# Mutations in a minibinder against a Bacillus endonuclease domain

Target, a DOD-type homing endonuclease domain-containing protein from Bacillus: MTLKNLVNDFLKQYGEQKEEELKFYQCYKDDPKTLCYLVGWAKKSNGKTHPHQYRISTSVKSYLEKFLFENFNTIQKLTEFDDLLNLLVRIKGMKQLTAFDAATRIGVCFKLSPKKVYIHRGAYKGAKVLLGNKIRGRNFLYMHELPPELQTLTPLQAEDFLCIYKDDFLKMGIPTKSCYVESQTKTTICYNQ

Starting minibinder, 86 residues: NEEDEEDNRLKKKIVELLEKIRDNPEFKYDFPEELERAIELLKEGKFDQEQFNLIQEVVRDVLELFEAKGYSEEAEALMDLWDGLQ

Predicted structure:
């Protein structure tokens, strides 16, 4: 199975799910009170809490809701996703992934979306297999750094793809452009000069 | 507060796993160069973004080492603990 085949499989099985859930938040762009509640408390369209947010303390969720509402006018004037993310990560007690997810959810209301691929947990593992040591020390990847087969995806889709298929990359010996493996075995083409 | 207490609990458990690598002869020549520094930072409990990134790279290297040596339970535990600090 090729990397292109995995991307096609991802689009067939998962391709619209993230975007459809994000559209839920867009429905509340003109209702800041409800929107800030839904984002601050990490509520899904079915009323349940997003899985990664069950561990976030009630005080952090409550403060995030209040912070989003108090800063709503500032947020709606932002033009870059990274500025929104940076605003949220500075909240006391705020975790990086929590801030990223909140920024992604409220950002859809203001046409702000990630322009980079966040590589955490499973997405890092997938990215490491495909790109090797190029990702060392990185928290994000630009779309142009990904294999061409992934560059048709949005940054959010690419993150999900890397996480979902990470073990398939390992087991299949995906023929990537990972010069790291070749440079570690050959002195004439080694990148660690 | 309860967030700080949870973070300290996670950091302590991560330290326990990292020390397992450091203290196990099986890993003597394989553990990350910055392993001792990451343990120090986690025990101190306060670190800036640059120090956080250093710890993250050590955790990532140890996760790979655990998986390579067949310590799947330890790899899963470390991944879950680190996720809680992100």
């Amino acid at each position: 199975m090729t990397l292109k085949n995995l991307v096609n499989d991802f689009l067939k099985q998962y391709g619209e799910q993230k975007e459809e859930e994000l559209k839920f938040y867009q429905c509340y762009k003109d209702d800041p009170k409800t929107l800030c509640y839904l984002v601050g408390w990490a509520k899904k369209s079915n009323g349940k809490t997003h899985p990664h947010q069950y561990r976030i303390s009630t005080s952090v969720k409550s403060y995030l809701e209040k912070f989003l509402f108090e800063n709503f006018n500032t947020i709606q004037k932002l033009t870059e996703f990274d500025d929104l993310l940076n605003l949220l990560v500075r909240i006391k007690g705020m975790k990086q992934l929590t801030a990223f997810d909140a920024a992604t959810r409220i950002g859809v209301c203001f046409k702000l979306s990630p322009k980079k691929v966040y590589i955490h947990r499973g997405a890092y593992k997938g990215a490491k297999v495909l790109l090797g040591n190029k990702i060392r020390g990185r928290n994000f990847l630009y779309m142009h750094e990904l294999p061409p087969e992934l560059q048709t995806l949005t940054p959010l889709q690419a993150e999900d793809f890397l996480c979902i298929y990470k073990d398939d990359f390992l087991k299949m010996g995906i023929p990537t452009k990972s010069c790291y493996v070749e440079s570690q075995t050959k002195t004439t083409i080694c990148y660690n000069q | 507060n309860e967030e700080d207490e949870e973070d300290n609990r996670l950091k302590k458990k991560i330290v326990e796993l990292l020390e397992k690598i450091r203290d196990n002869p099986e890993f003597k020549y394989d553990f990350p160069e910055e392993l001792e520094r990451a343990i120090e930072l986690l025990k101190e409990g306060k670190f800036d973004q640059e120090q956080f990134n250093l710890i993250q790279e050590v955790v990532r290297d140890v996760l790979e080492l655990f998986e390579a040596k067949g310590y799947s339970e330890e790899a899963e535990a470390l991944m879950d603990l680190w996720d809680g600090l992100q």

The site spans target helices and loops, mixing basic side chains with nonpolar and aromatic ones. All structures and binding outcomes are computed, and none has been tested experimentally. Each mutant is compared with its parent, the best design so far.

## 1. Glu57Phe

Glu57 lies in binder helix 3, with no assignable contacts because the starting design has no reliable pose. The mutant complex is predicted to bind far more tightly and becomes the parent. Phe57 rests against target Gly137, Ile189 and Tyr191, a patch that probably suits a ring better than a charge.

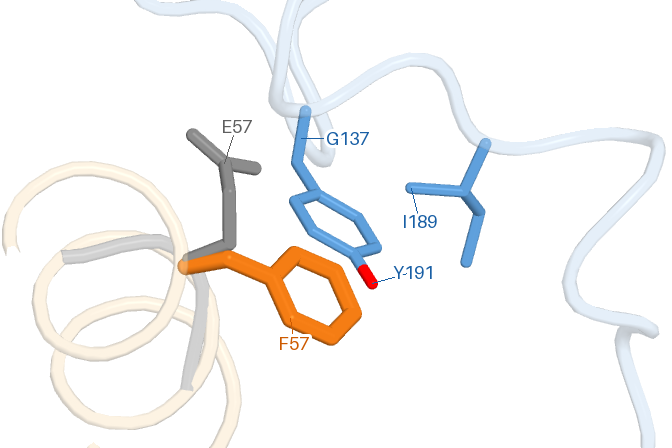
Glu57Phe by target Gly137, Ile189 and Tyr191, with the old binder overlaid on the new pose (old side chain gray, new orange, target blue). Dashes in these pictures mark polar contacts in a single prediction; a bond that most other predictions lack is treated as absent in the text.

## 2. Glu34Asp/Asn53Asp

Glu34 in helix 2 grazes target Tyr191, and Asn53 in helix 3 hydrogen-bonds to target Asn139. In this model, the pair appears to weaken binding. Asp53 keeps the bond, but Asp34 has no stable contact, and binder Phe31 and Leu54 lose packing, which may explain the decline.

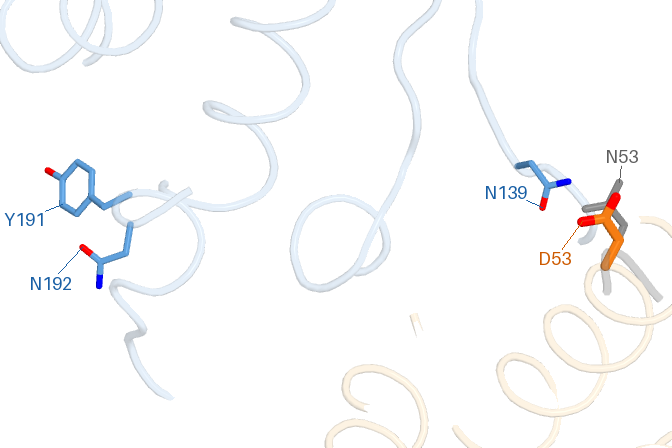
Asn53Asp with target Asn139, Tyr191 and Asn192.

## 3. Gln49Asn

Gln49 in helix 3 packs against target Val89 and hydrogen-bonds to target Gln96. The mutant shows essentially unchanged predicted binding, and the parent stays. The shorter amide keeps both contacts and adds a bond to target Asn86, so either length seems to serve.

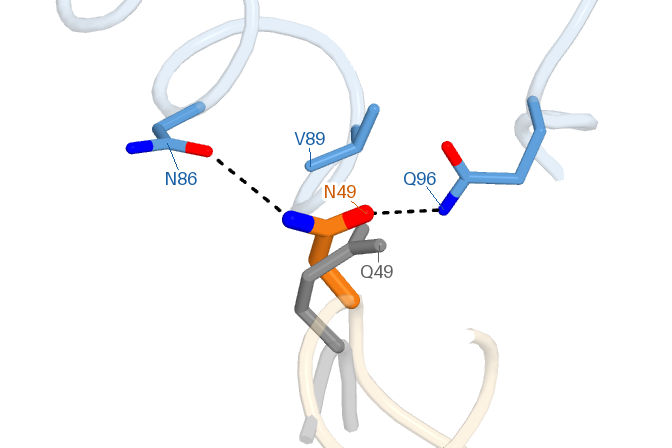
Gln49Asn with target Asn86, Val89 and Gln96.

## 4. Glu3Gln/Asp61Glu

Glu3 in helix 1 packs against and hydrogen-bonds to target Ser57. Asp61 in helix 3 forms a salt bridge with target Arg136 and touches target Tyr180. The modeled complex binds more tightly, and both mutations are kept. Gln3 retains the packing and the bond to Ser57's backbone, while the longer Glu61 both pairs with and lies against Arg136. That fit may help, although neither mutation is isolated.

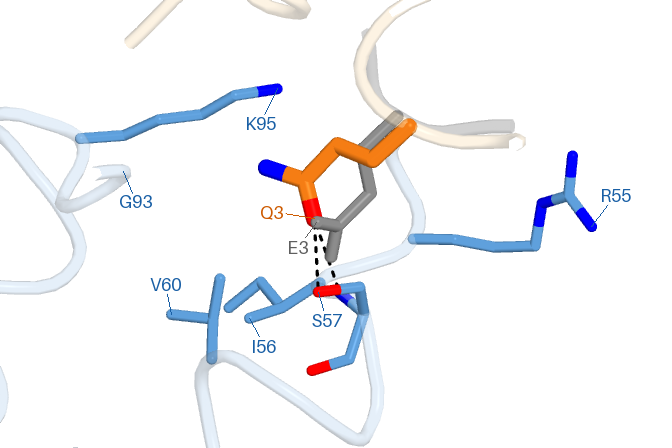
Glu3Gln with target Arg55, Ser57 and Lys95.

## 5. Phe52Met/Arg60Ile

In helix 3, Phe52 lies against target Gln96, while Arg60 hydrogen-bonds to the backbone of target Ile119 and Arg138 and touches target Tyr124. The model suggests that these mutations leave binding far weaker. The pose shifts, Met52 loses contact, and Ile60 packs against target Tyr124 and Lys125. Isoleucine cannot supply arginine's hydrogen bonds, a likely part of the cost.

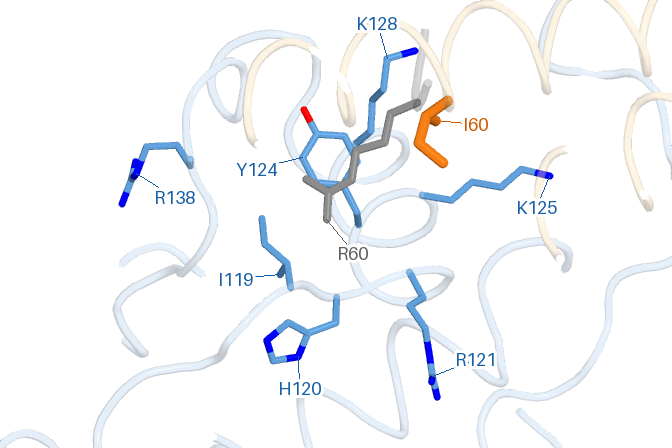
Arg60Ile with target Ile119, Tyr124, Lys125 and Arg138.

## 6. Phe31Ala

Phe31, in a binder loop, only brushes target Arg136. The mutant shows poorer predicted binding. Ala31 has no stable contact, the pose moves, and binder Asp30 and Glu34 lose their salt bridges. The ring may therefore help hold this loop in position.

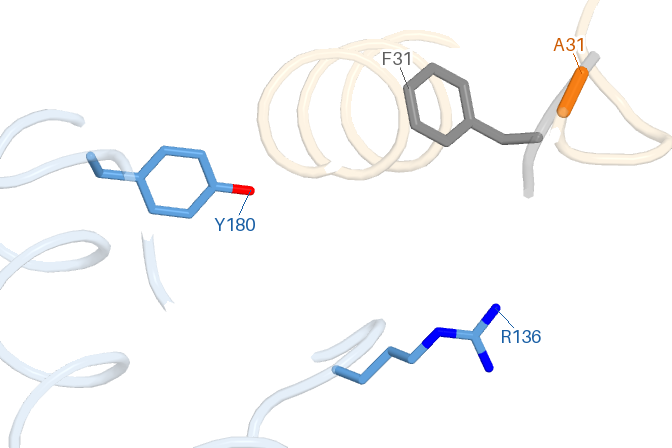
Phe31Ala with target Arg136 and Tyr180.

## 7. Asp30Tyr/Gln56Leu

Loop residue Asp30 pairs with target Arg136 and meets target Tyr180 through packing and a backbone hydrogen bond. Gln56 in helix 3 hydrogen-bonds to target Asn139. The complex is predicted to bind far less tightly. No reliable pose remains, plausibly because two polar anchors disappear together.

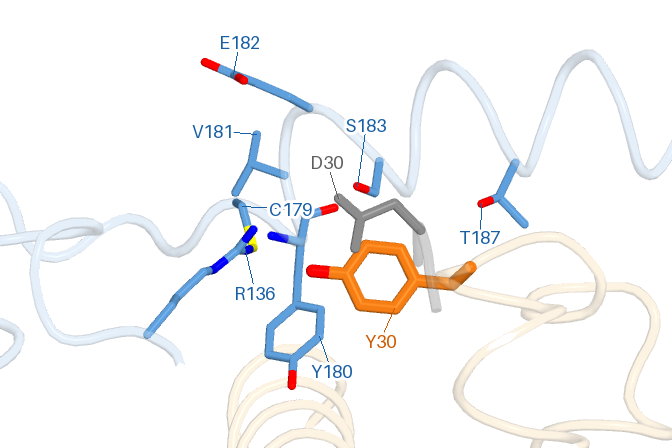
Asp30Tyr with target Arg136, Tyr180 and Glu182.

## 8. Tyr29Leu/Asp30His

Tyr29 lightly touches target Tyr180 and Glu182, beside Asp30 and its bridge to target Arg136. In this model, the pair appears to impair binding. Neither new residue holds a contact, and the pose shifts. Both mutants lacking Asp30 decline, suggesting that its charge matters, though each carries a second mutation.

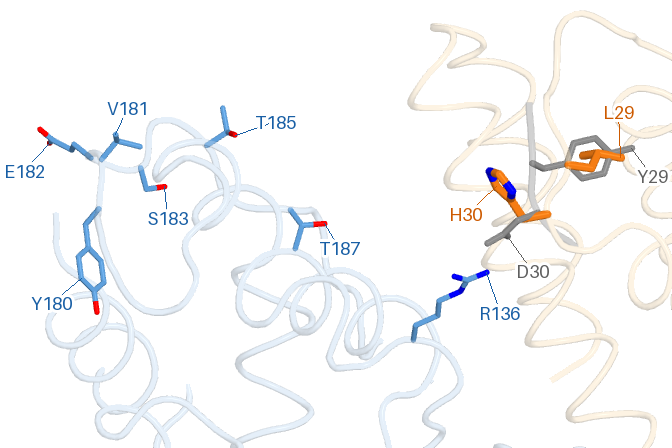
Tyr29Leu/Asp30His with target Arg136, Tyr180 and Glu182.

## 9. Phe52Met

Phe52, which rests on target Gln96, now changes alone. The mutant shows weaker computed binding. Met52 loses that contact and the pose shifts, so a flexible chain seems a poor substitute for the flat ring. The larger decline in mutant 5 suggests that Arg60Ile adds its own penalty.

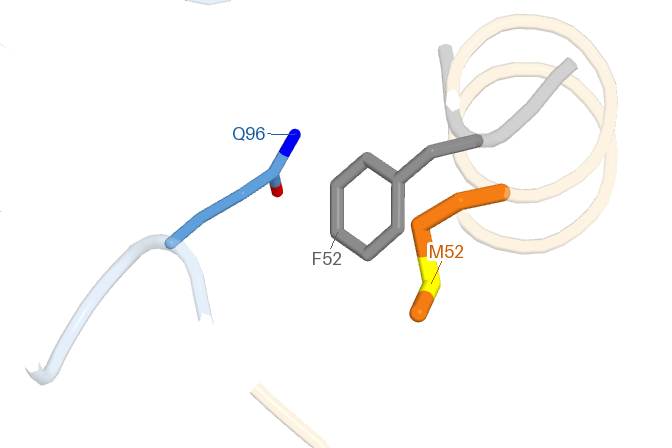
Phe52Met with target Gln96.

## 10. Asp7Val

Asp7 in helix 1 forms a salt bridge with target Lys95. The modeled complex binds less tightly than the parent. Val7 makes no lasting contact, and binder Lys46 now approaches target Lys92. The lost charge pair and new repulsion probably both contribute.

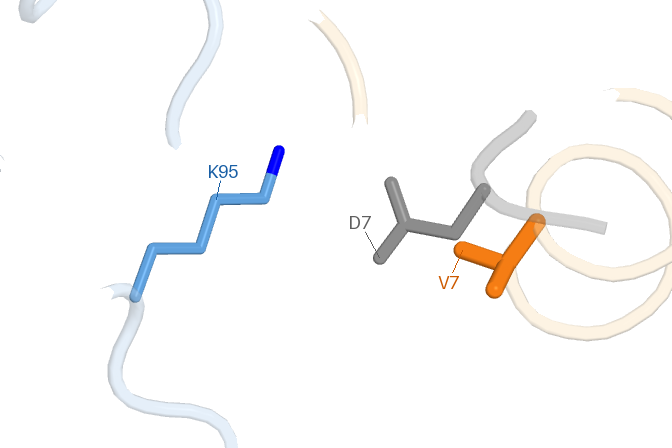
Asp7Val with target Lys95.

## 11. Lys11Ala/Pro32Glu

Neither Lys11 in helix 1 nor Pro32 in helix 2 contacts the target consistently. In this model, the mutations appear to improve binding, and both are carried forward. The new residues also lack stable contacts, so the interface does not explain the gain. A more negative binder may suit this basic site.

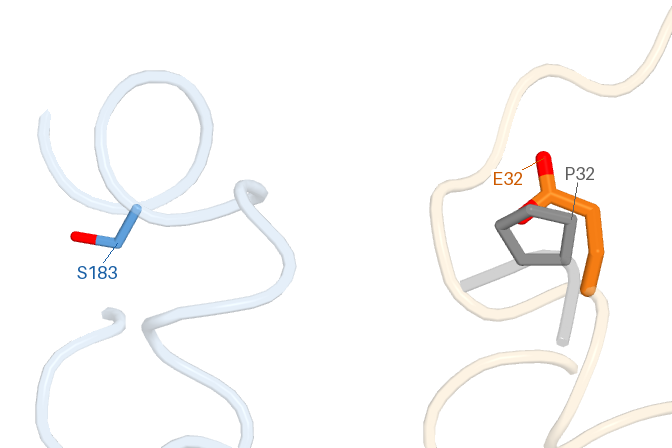
Pro32Glu with target Ser183.

## 12. Asn53Tyr/Glu67Gln

In helix 3, Asn53 skims target Asn139, Tyr191 and Asn192, while Glu67 pairs with target Lys125. The mutant shows poorer predicted binding. Tyr53 hydrogen-bonds to target Gln96 and packs against Asn139, but the pose shifts and binder Leu54 and Phe57 lose some packing. Neutral Gln67 gives up the salt bridge. Either added bulk or lost charge could be responsible.

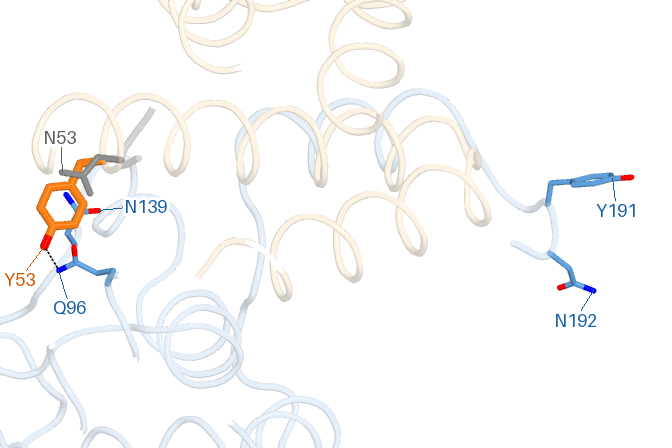
Asn53Tyr with target Gln96, Asn139, Tyr191 and Asn192.

## 13. Gln86Met

The binder's C-terminal Gln86 rests on target Leu97. The complex is predicted to bind about as tightly as the parent, which is retained. Met86 adds a backbone hydrogen bond with Leu97 and packing against target His120 and Arg121. Extra contacts at a potentially mobile chain end may be worth little.

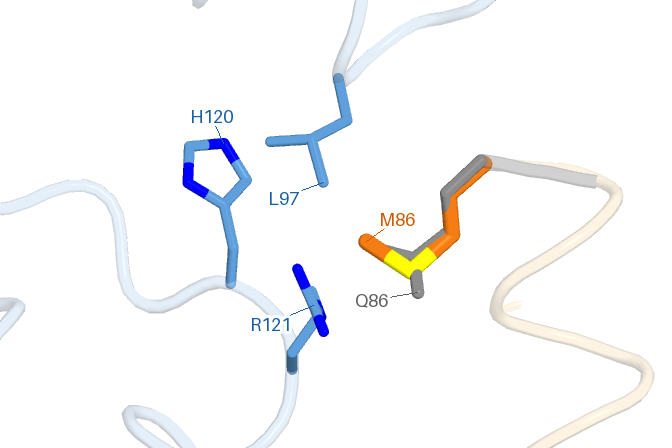
Gln86Met with target Leu97, His120 and Arg121.

## 14. Glu50Asp/Glu61Leu

In helix 3, Glu50 grazes target Asn192, and Glu61 packs and pairs with target Arg136. In this model, binding appears much weaker. Asp50 has no stable contact, and Leu61 keeps only the packing. The pose shifts and binder Asp30 also loses its bridge. Leaving Arg136 without these acids is a likely cause, although Glu50Asp may contribute.

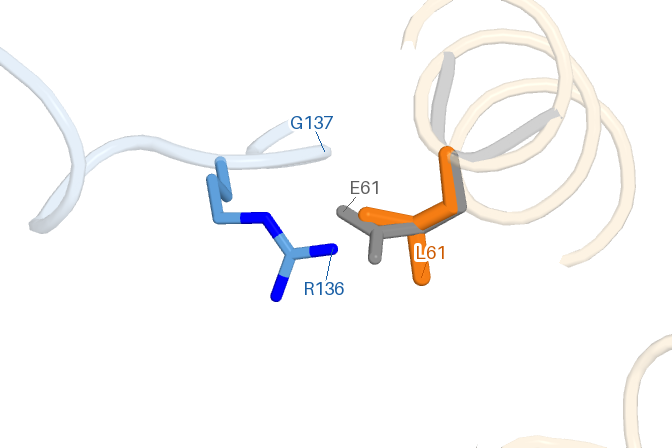
Glu61Leu by target Arg136 and Gly137, with the old binder overlaid on the new pose.

## 15. Phe57Arg/Glu64Lys

Phe57 lies against target Arg136, Gly137, Ile189 and Tyr191, and Glu64, also in helix 3, pairs with target Lys128. The mutant shows far poorer predicted binding. It has no reliable pose, plausibly because it removes the ring and introduces two positive charges near basic target residues.

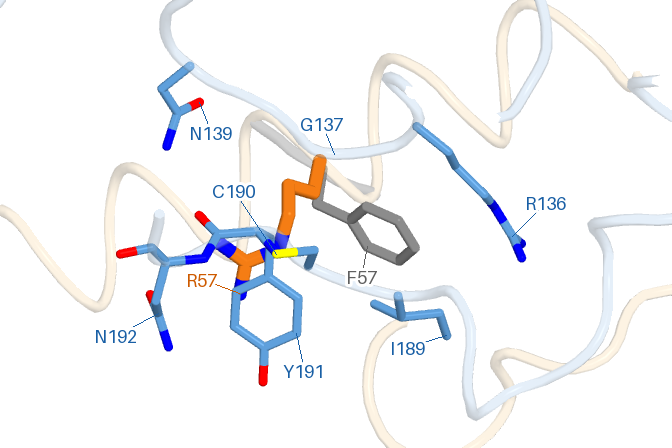
Phe57Arg, overlaid on the parent's pose, with target Arg136, Gly137, Ile189 and Tyr191.

## 16. Glu34Gln

Glu34 in helix 2 now forms a salt bridge with target Lys186. The modeled complex binds about as tightly as the parent, which stays. Gln34 loses the bridge, and binder Leu54 and Phe57 lose some packing. The bridge seems dispensable, but the contacts do not explain why these losses cost so little.

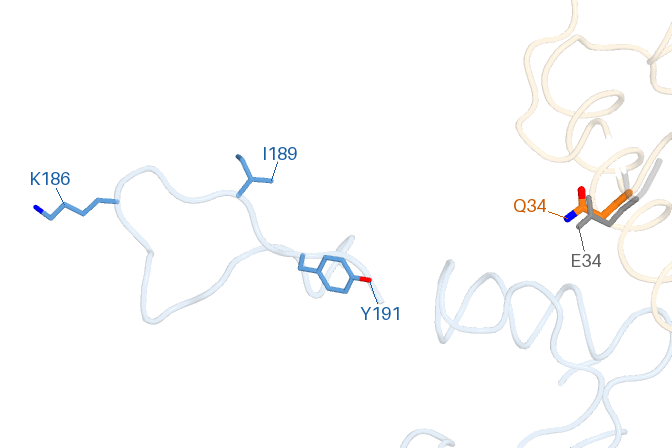
Glu34Gln with target Lys186, Ile189 and Tyr191.

## Final design and target preferences

The best design is mutant 11, carrying Glu3Gln/Lys11Ala/Pro32Glu/Glu57Phe/Asp61Glu. It has a confidently modeled interface and is predicted to bind far better than the start.

Final sequence: NEQDEEDNRLAKKIVELLEKIRDNPEFKYDFEEELERAIELLKEGKFDQEQFNLIQFVVREVLELFEAKGYSEEAEALMDLWDGLQ

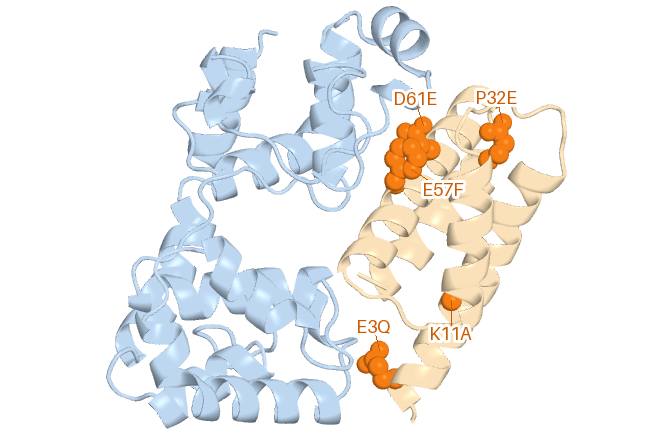
The final complex, with the target pale blue, the binder pale orange and side chains differing from the start as orange spheres.

The predictions favor an interface centered on binder helix 3. Phe57 supplies an aromatic ring for target Gly137, Ile189 and Tyr191, Phe52 supplies another for target Gln96, and Phe31 seems to support the binder loop. Acids meet the target's basic residues: Asp7 with Lys95, Asp30 and Glu61 with Arg136, Glu64 with Lys128, and Glu67 with Lys125. Binder Arg60 and Gln56 donate or share hydrogen bonds with the target loop around Asn139. Among these polar residues, only Asp7 is tested by a single mutation.

Binder positions 34, 49 and 86 tolerate the single substitutions tried. The models argue against a charge at position 57, against replacing the rings at 31 and 52, and against removing Arg60 or the acids facing target Lys95 and Arg136.